# Fitting a minibinder to an SCP2 domain

The surface this binder covers is a largely helical patch on an SCP2 domain-containing protein from Burkholderiales. It mixes aliphatic side chains with threonines and positively charged residues, and the 79-residue minibinder lays two helices across it.

Target sequence: MKLYDEQWVSELARRAASDEVFQRKARGFDAIYQYVVKPPKESAGDKPFVWWIKFPEATVHGLGLHEKPSFTMTTSYEIFHDVLAGKTNAIVALTARRIFVAGDLLKLLRFTAAINRIVELMQGIPAEAEGGLGPIA

Starting binder sequence: QKPRTREEMVEFLIDALDFAVDKDIDDEALTNKLAKYLLKLIKADDDAAAATILASARAELPDFFARFERYRREQRRRR

Modelled complex:
Amino acid sequence: MKLYDEQWVSELARRAASDEVFQRKARGFDAIYQYVVKPPKESAGDKPFVWWIKFPEATVHGLGLHEKPSFTMTTSYEIFHDVLAGKTNAIVALTARRIFVAGDLLKLLRFTAAINRIVELMQGIPAEAEGGLGPIA
Amino acid sequence: QKPRTREEMVEFLIDALDFAVDKDIDDEALTNKLAKYLLKLIKADDDAAAATILASARAELPDFFARFERYRREQRRRR
Repeated sequence: MKLYDEQWVSELARRAASDEVFQRKARGFDAIYQYVVKPPKESAGDKPFVWWIKFPEATVHGLGLHEKPSFTMTTSYEIFHDVLAGKTNAIVALTARRIFVAGDLLKLLRFTAAINRIVELMQGIPAEAEGGLGPIA
Repeated sequence: QKPRTREEMVEFLIDALDFAVDKDIDDEALTNKLAKYLLKLIKADDDAAAATILASARAELPDFFARFERYRREQRRRR
């Protein structure tokens, strides 16, 4: 499947909803988390990859922009691919200003363990990347 | 191994937060304090400011960091 397409988002949501480790770490993390990933540089002008997931349930998710997200993450295709390839941590990338998050950042950081776990689940989904980047998983 | 850069200190505190959640899942006071220090580290201007923030965290939570650092040493000995 292709990274960040509808099938990929559905599979991520299915795994998060059934992952006991994620559910334990995300207990109390009641949030609508919006993802916005820019297209790869060689596809400049293409639409961004945009999806949202309601945590912790994750079975409540969708494509496009939610009207009132709790958090909105914005980053480039290449940076988020580095996170998924295990080359950097998402919160470290936030520190380096390569990932931007709108929302209550202190609340987000209280759930660092849940954020790390959802990234681990993403890393486990076999997917083809664009922009000359290697596959995930 | 002692973190030297702001980024390494952020990584260290991320690992501390993961450890705290795994061992003390219902201790909101601990995780709130660690998250506040992590936010300060993320906003720190340089490595010296980050080091001062991390030192403050260690001073406020000495028993927790003693447990965490023992855990890290044991993980290194096994692999």

All structures and binding outcomes here are computed, and none has been measured. Each design makes one substitution in the template, meaning the best binder up to that point, and is compared with it.

## The second helix beside target Thr95

In the Ile42→Gln variant, the interaction with the target is predicted to be greatly weakened. Binder Ile42 rests against target Thr95 and Leu109, whereas the glutamine design cannot be placed on the target with any certainty. Its contacts are therefore unknown, but a polar amide is plausibly a poor replacement for hydrocarbon in this nonpolar spot. The template keeps Ile42.

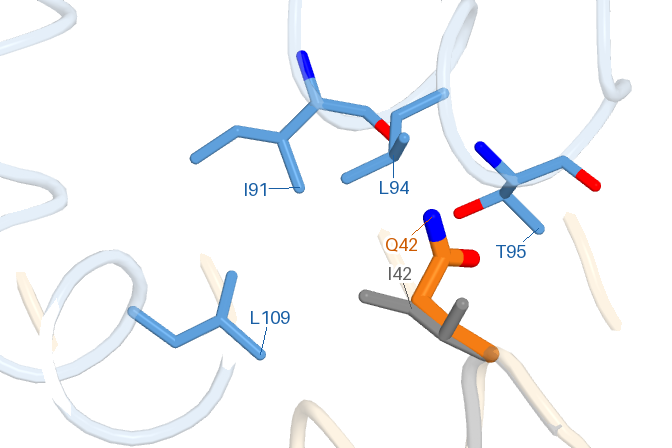
Ile42→Gln, overlaid on the template's pose near target Thr95 and Leu109, with the old side chain gray, the new one orange and target residues blue. In every panel, a dashed line is a polar contact in that particular model; the description keeps to bonds found in a majority of the models.

## The face of the first helix

With Ile14→Leu, the modelled complex stays about as stable as before. Both isomers lie against target Ile91 and Thr112, so the branch point seems to matter little here. Elsewhere, binder Arg6 gains a hydrogen bond to the backbone of target Thr95, while binder Asp18 leaves target Ala113. Ile14 stays.

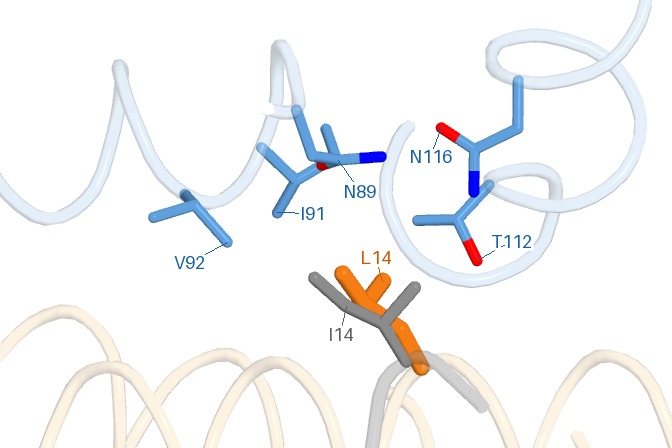
Ile14→Leu beside target Ile91 and Thr112.

With Leu17→Phe applied, predicted binding is enhanced. The binder's leucine only grazes target Leu109 and Thr112, but the phenyl ring settles against both and reaches Arg110, probably filling space that was left open. The surroundings also adjust: binder Val21 meets target Arg24, binder Glu28 meets target Arg110, and binder Asp24 forms a salt bridge with target Arg27, while contacts with target Ala113 and between binder Lys36 and target Leu106 fade. This design becomes the template.

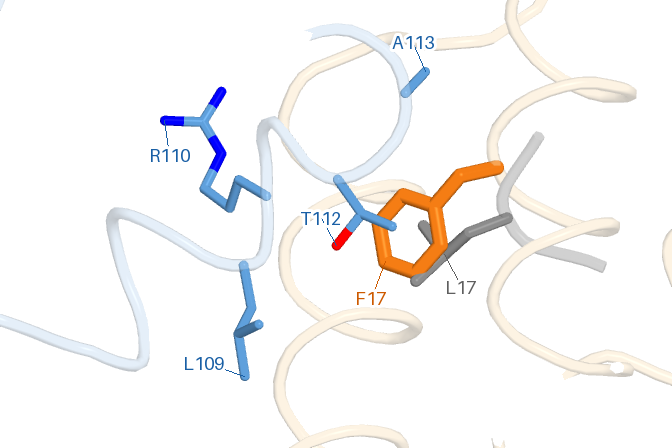
Leu17→Phe among target Leu109, Arg110, Thr112 and Ala113.

Glu11→Leu is expected to render the binder more potent than this new template. The binder's glutamate lies against target Val92, a nonpolar side chain that offers its charge no partner. Leucine keeps that contact and adds target Asn89, and the gain likely comes from covering the valine with hydrocarbon instead of a carboxylate. The template now carries both Leu11 and Phe17.

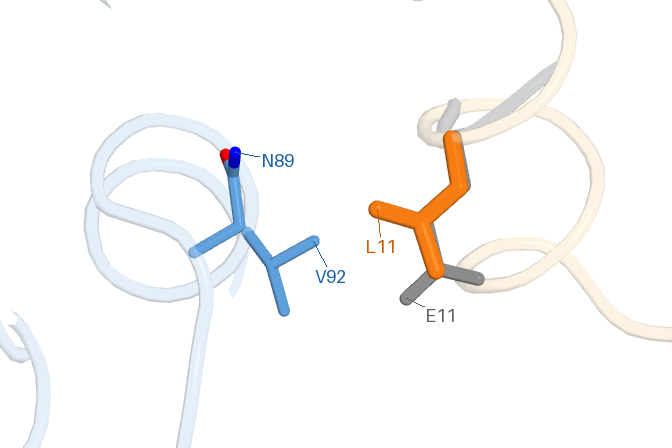
Glu11→Leu next to target Asn89 and Val92.

Against the target, Ile14→Val makes for an essentially unchanged binder in the prediction. Valine is a carbon shorter but still reaches target Ile91 and Thr112. Nearby, binder Val10 comes against target Ile91, Val92 and Thr95, perhaps making up for the lost bulk, while binder Glu28 parts from target Arg110. The template retains Ile14.

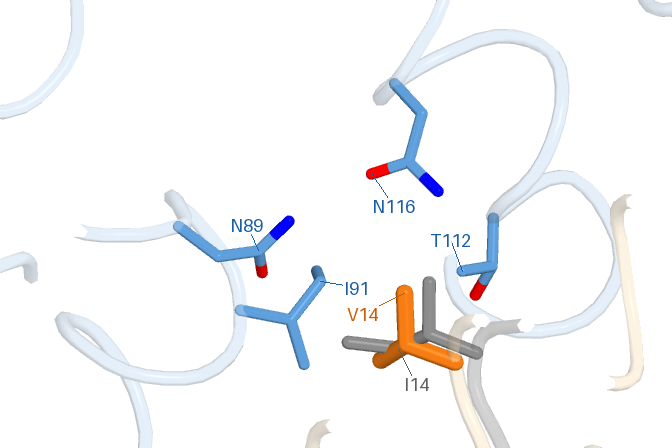
Ile14→Val with target Ile91, Thr112 and Asn116.

In the Phe17→His variant, the computed interaction is much weaker. Histidine keeps the contact with target Thr112 and hydrogen-bonds to the backbone of Arg110, but gives up the phenyl ring's packing against Leu109 and Arg110. A smaller, polar ring must shed water to enter this site, and the new bond apparently does not repay that cost and the lost packing. Phe17 remains.

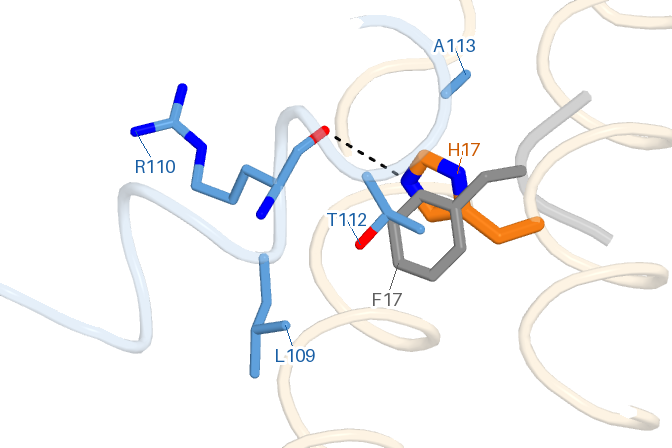
Phe17→His near target Leu109, Arg110 and Thr112.

## The second helix and the rim of the interface

Owing to Leu38→Arg, the predicted complex weakens sharply. Binder Leu38 sits against target Leu109 and Thr112, and with arginine in its place no reliable bound arrangement emerges. A long, charged side chain probably cannot fit the leucine's space and remain hydrated, and nearby target Arg110 carries the same charge. The substitution is dropped.

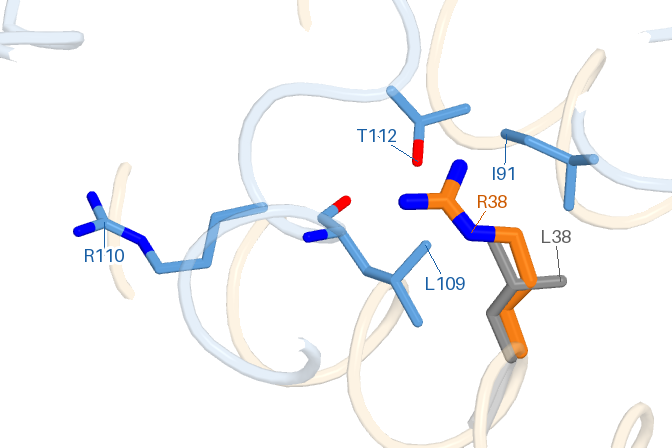
Leu38→Arg, overlaid on the template's pose near target Ile91, Leu109, Arg110 and Thr112.

With Lys23→Asn applied, binding is presumably maintained, as the prediction hardly moves. Neither side chain at this position on the binder's first helix makes lasting contact with the target, so removing the charge has little to disturb. A new contact between binder Leu38 and target Ile91 brings no evident benefit. The template keeps Lys23.

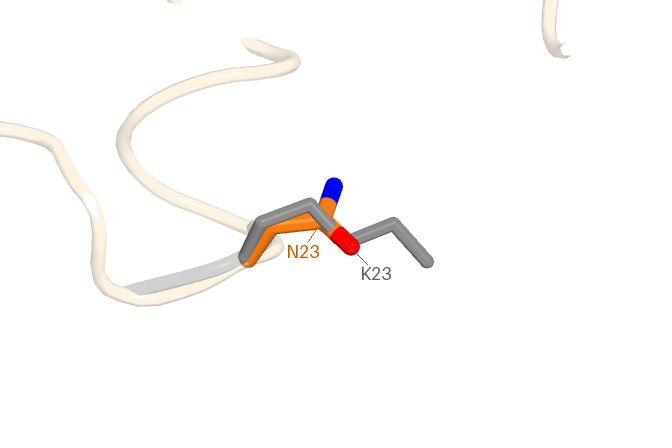
Lys23→Asn, with no target residue close enough to be drawn.

Lys36→Arg leaves the binder's expected potency about equal to the template's. The binder's lysine only brushes target Leu106, while arginine lies more fully against it. Both are flexible and positively charged, and the extra contact seems too peripheral to matter. Lys36 is retained.

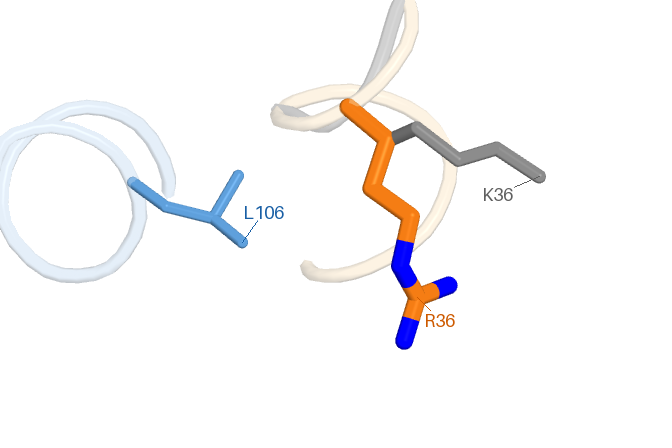
Lys36→Arg beside target Leu106.

Val21→Ala makes for a binder of much the same predicted strength. Binder Val21 touches target Arg24 and Lys25, and the smaller alanine reaches only Lys25. Binder Asp18 gains a hydrogen bond to target Asn116, while binder Leu11 and Leu38 lose target Asn89 and Thr112, respectively. Either these shifts balance out or the valine's extra bulk contributes little. Val21 stays.

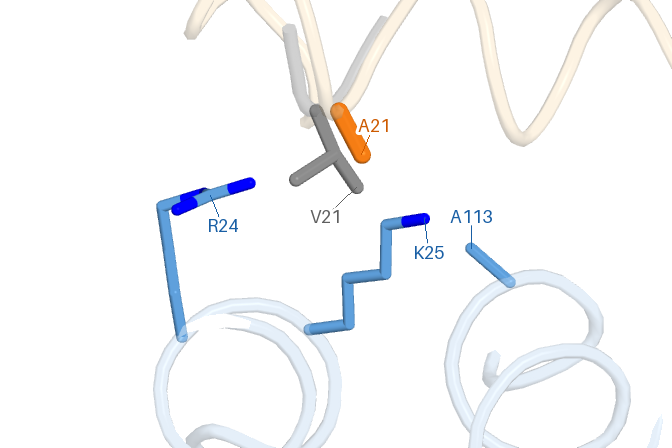
Val21→Ala near target Arg24, Lys25 and Ala113.

In the Asn32→Glu variant, the modelled interaction is roughly preserved. Binder Asn32 leans on target Arg110 and hydrogen-bonds to it. Glutamate might seem a natural partner for arginine, yet it makes only glancing contact and no salt bridge. The original hydrogen bond thus looks dispensable, as polar contacts that compete with water often are. The template keeps Asn32.

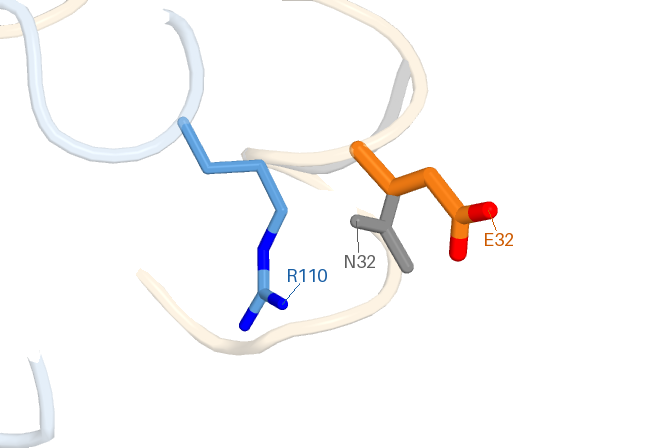
Asn32→Glu next to target Arg110.

## Both helices, from target Leu109 to Thr95

Owing to Leu38→Ile, the complex is predicted to weaken greatly. Isoleucine still touches target Leu109 but misses Thr112, and binder Phe17 shifts off target Leu109 toward Ala113. The salt bridge from binder Asp18 to target Lys25 also disappears. Since the isomers have the same size and similar hydrophobicity, shape is the likely cause: branching next to the backbone may disturb how residues 38 and 17 fit together on the target. Leu38 remains.

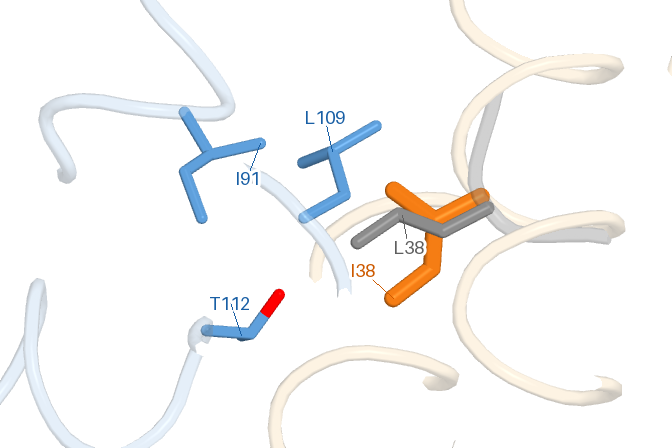
Leu38→Ile among target Ile91, Leu109 and Thr112.

With Leu39→Pro applied, computed binding is severely reduced. Binder Leu39 spans target Leu105, Leu106 and Leu109, of which proline retains only Leu109. Proline also lacks the backbone NH needed for helical hydrogen bonding, so it may distort the second helix. Consistent with a wider disturbance, binder Arg6, Glu7 and Leu11 on the first helix lose contacts too. The template is unchanged.

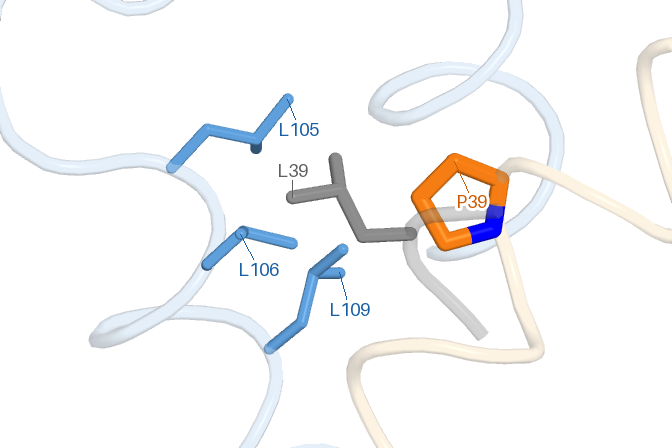
Leu39→Pro facing target Leu105, Leu106 and Leu109.

Ile14→Phe is predicted to render the binder far less potent. The ring keeps target Ile91 and Thr112 and extends to Asn116, but binder Leu38 loses target Thr112, and binder Val21 and Glu28 lose target Arg24 and Arg110, respectively. Given that leucine and valine are tolerated here, the rigid ring is probably too bulky and shifts the rest of the interface. Ile14 stays.

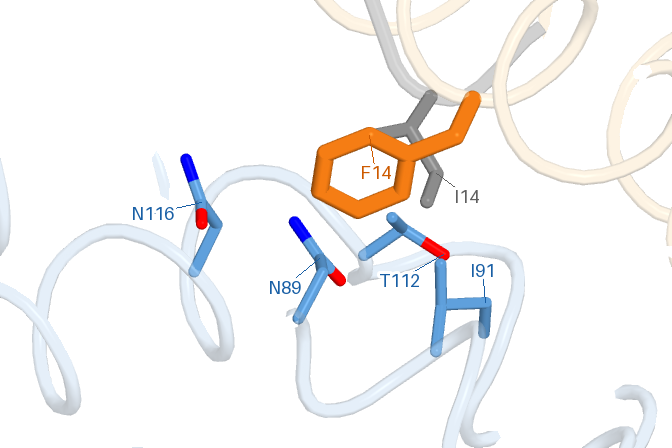
Ile14→Phe with target Ile91, Thr112 and Asn116.

Against the target, Phe17→Trp makes for a much worse binder in the prediction. Tryptophan touches target Leu109, Arg110 and Thr112 just as phenylalanine does, so its own contacts do not explain the drop. The larger ring may crowd the site: binder Ile14 loses target Thr112 and the bridge from binder Asp18 to target Lys25 breaks, although binder Leu38 and Ile42 pick up target Ile91 and Leu94, respectively. Phe17 is kept.

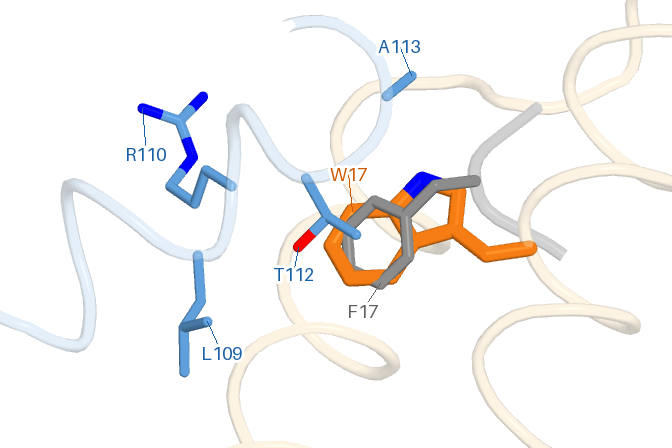
Phe17→Trp among target Leu109, Arg110, Thr112 and Ala113.

In the Leu38→Lys variant, the predicted interaction is greatly weakened. Lysine stays against target Leu109, hydrogen-bonds to its backbone, and replaces leucine's packing against Thr112 with another hydrogen bond. However, binder Ile14 and Phe17 both lose target Thr112, and Phe17 also loses target Leu109. The charged group seems to find partners at the expense of the nonpolar cluster around it. The template keeps Leu38.

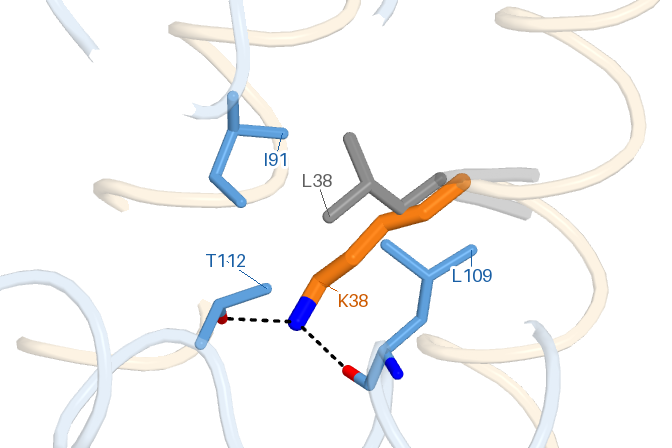
Leu38→Lys near target Ile91, Leu109 and Thr112.

Owing to Leu39→Phe, the modelled complex becomes much weaker. The ring meets the same target residues as leucine, Leu105, Leu106 and Leu109, so the local contacts give no clear reason. Farther off, binder Val21 leaves target Arg24 and Lys25 for Ala113, and binder Asp18 loses its salt bridge as binder Asp22 forms one with target Arg24. The extra bulk may be tilting the binder. Leu39 remains.

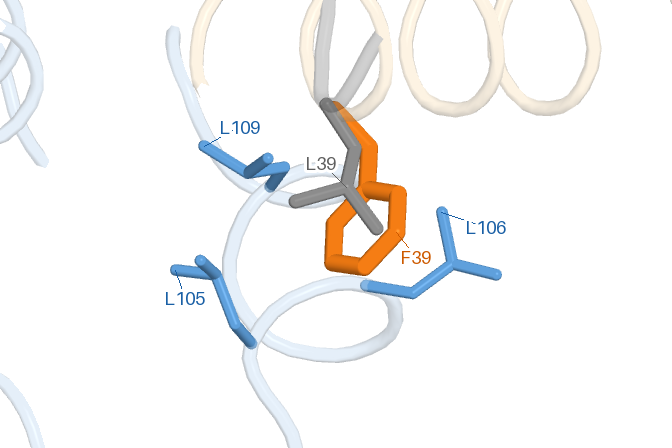
Leu39→Phe facing target Leu105, Leu106 and Leu109.

With Arg6→Gln applied, predicted binding is maintained at about the same level. Binder Arg6 lies against target Thr95, and glutamine does likewise. The contact apparently needs no positive charge, only a side chain that reaches the threonine. The template keeps Arg6.

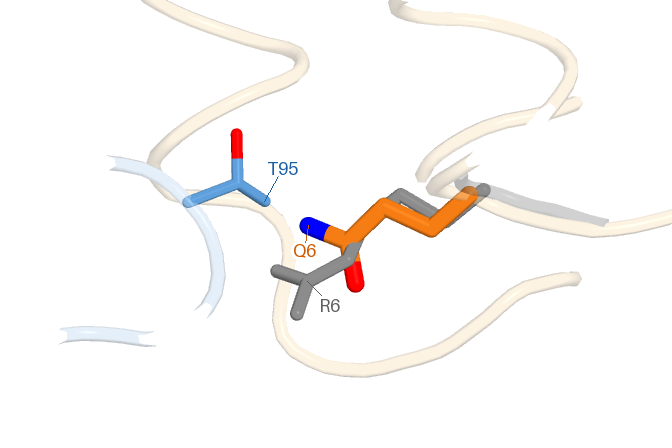
Arg6→Gln beside target Thr95.

## What the target wants from a binder

The best design overall carries Leu17→Phe and Glu11→Leu. It is predicted to bind far better than the starting binder, and its modelled interface is a confident one.

Final binder sequence: QKPRTREEMVLFLIDAFDFAVDKDIDDEALTNKLAKYLLKLIKADDDAAAATILASARAELPDFFARFERYRREQRRRR

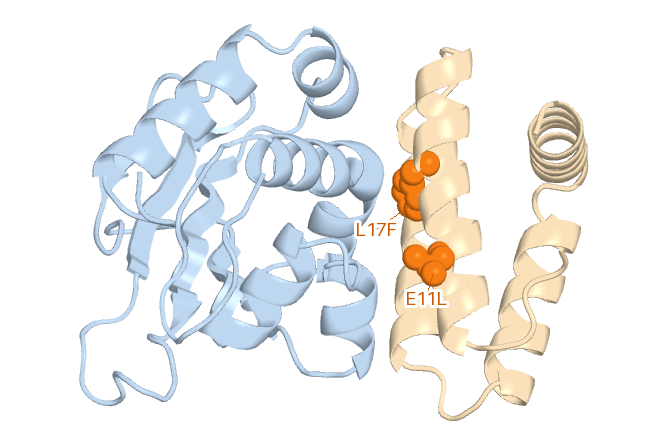
The whole final complex, with the target pale blue, the binder pale orange and the side chains that differ from the start as orange spheres.

The predictions favor a closely fitted nonpolar core around target Leu109 and Thr112. At binder position 17 they prefer phenylalanine, which appears to fill the site better than leucine without the polarity of histidine or the bulk of tryptophan. Position 38 favors leucine over both charged residues and its own isomer, isoleucine. Leucine at 39 suits the target's Leu105, Leu106 and Leu109, and isoleucine at 42 suits its Thr95 and Leu109. Along the first helix, position 14 accepts isoleucine, leucine or valine, and position 11 does better with leucine than glutamate over target Val92.

The rim is more permissive, with the substitutions tried at binder positions 6, 21, 23, 32 and 36 making little computed difference. In the final model, binder Asp18 pairs with target Lys25, and binder Glu28, Thr31 and Asn32 surround target Arg110, but none of these polar contacts is shown to be essential on its own.

The predictions argue against polar or charged side chains in the core, proline at binder position 39, and oversized rings such as phenylalanine at 14 or 39 and tryptophan at 17. On this surface, they favor nonpolar side chains of matching size and shape over hydrogen bonds gained at the cost of packing.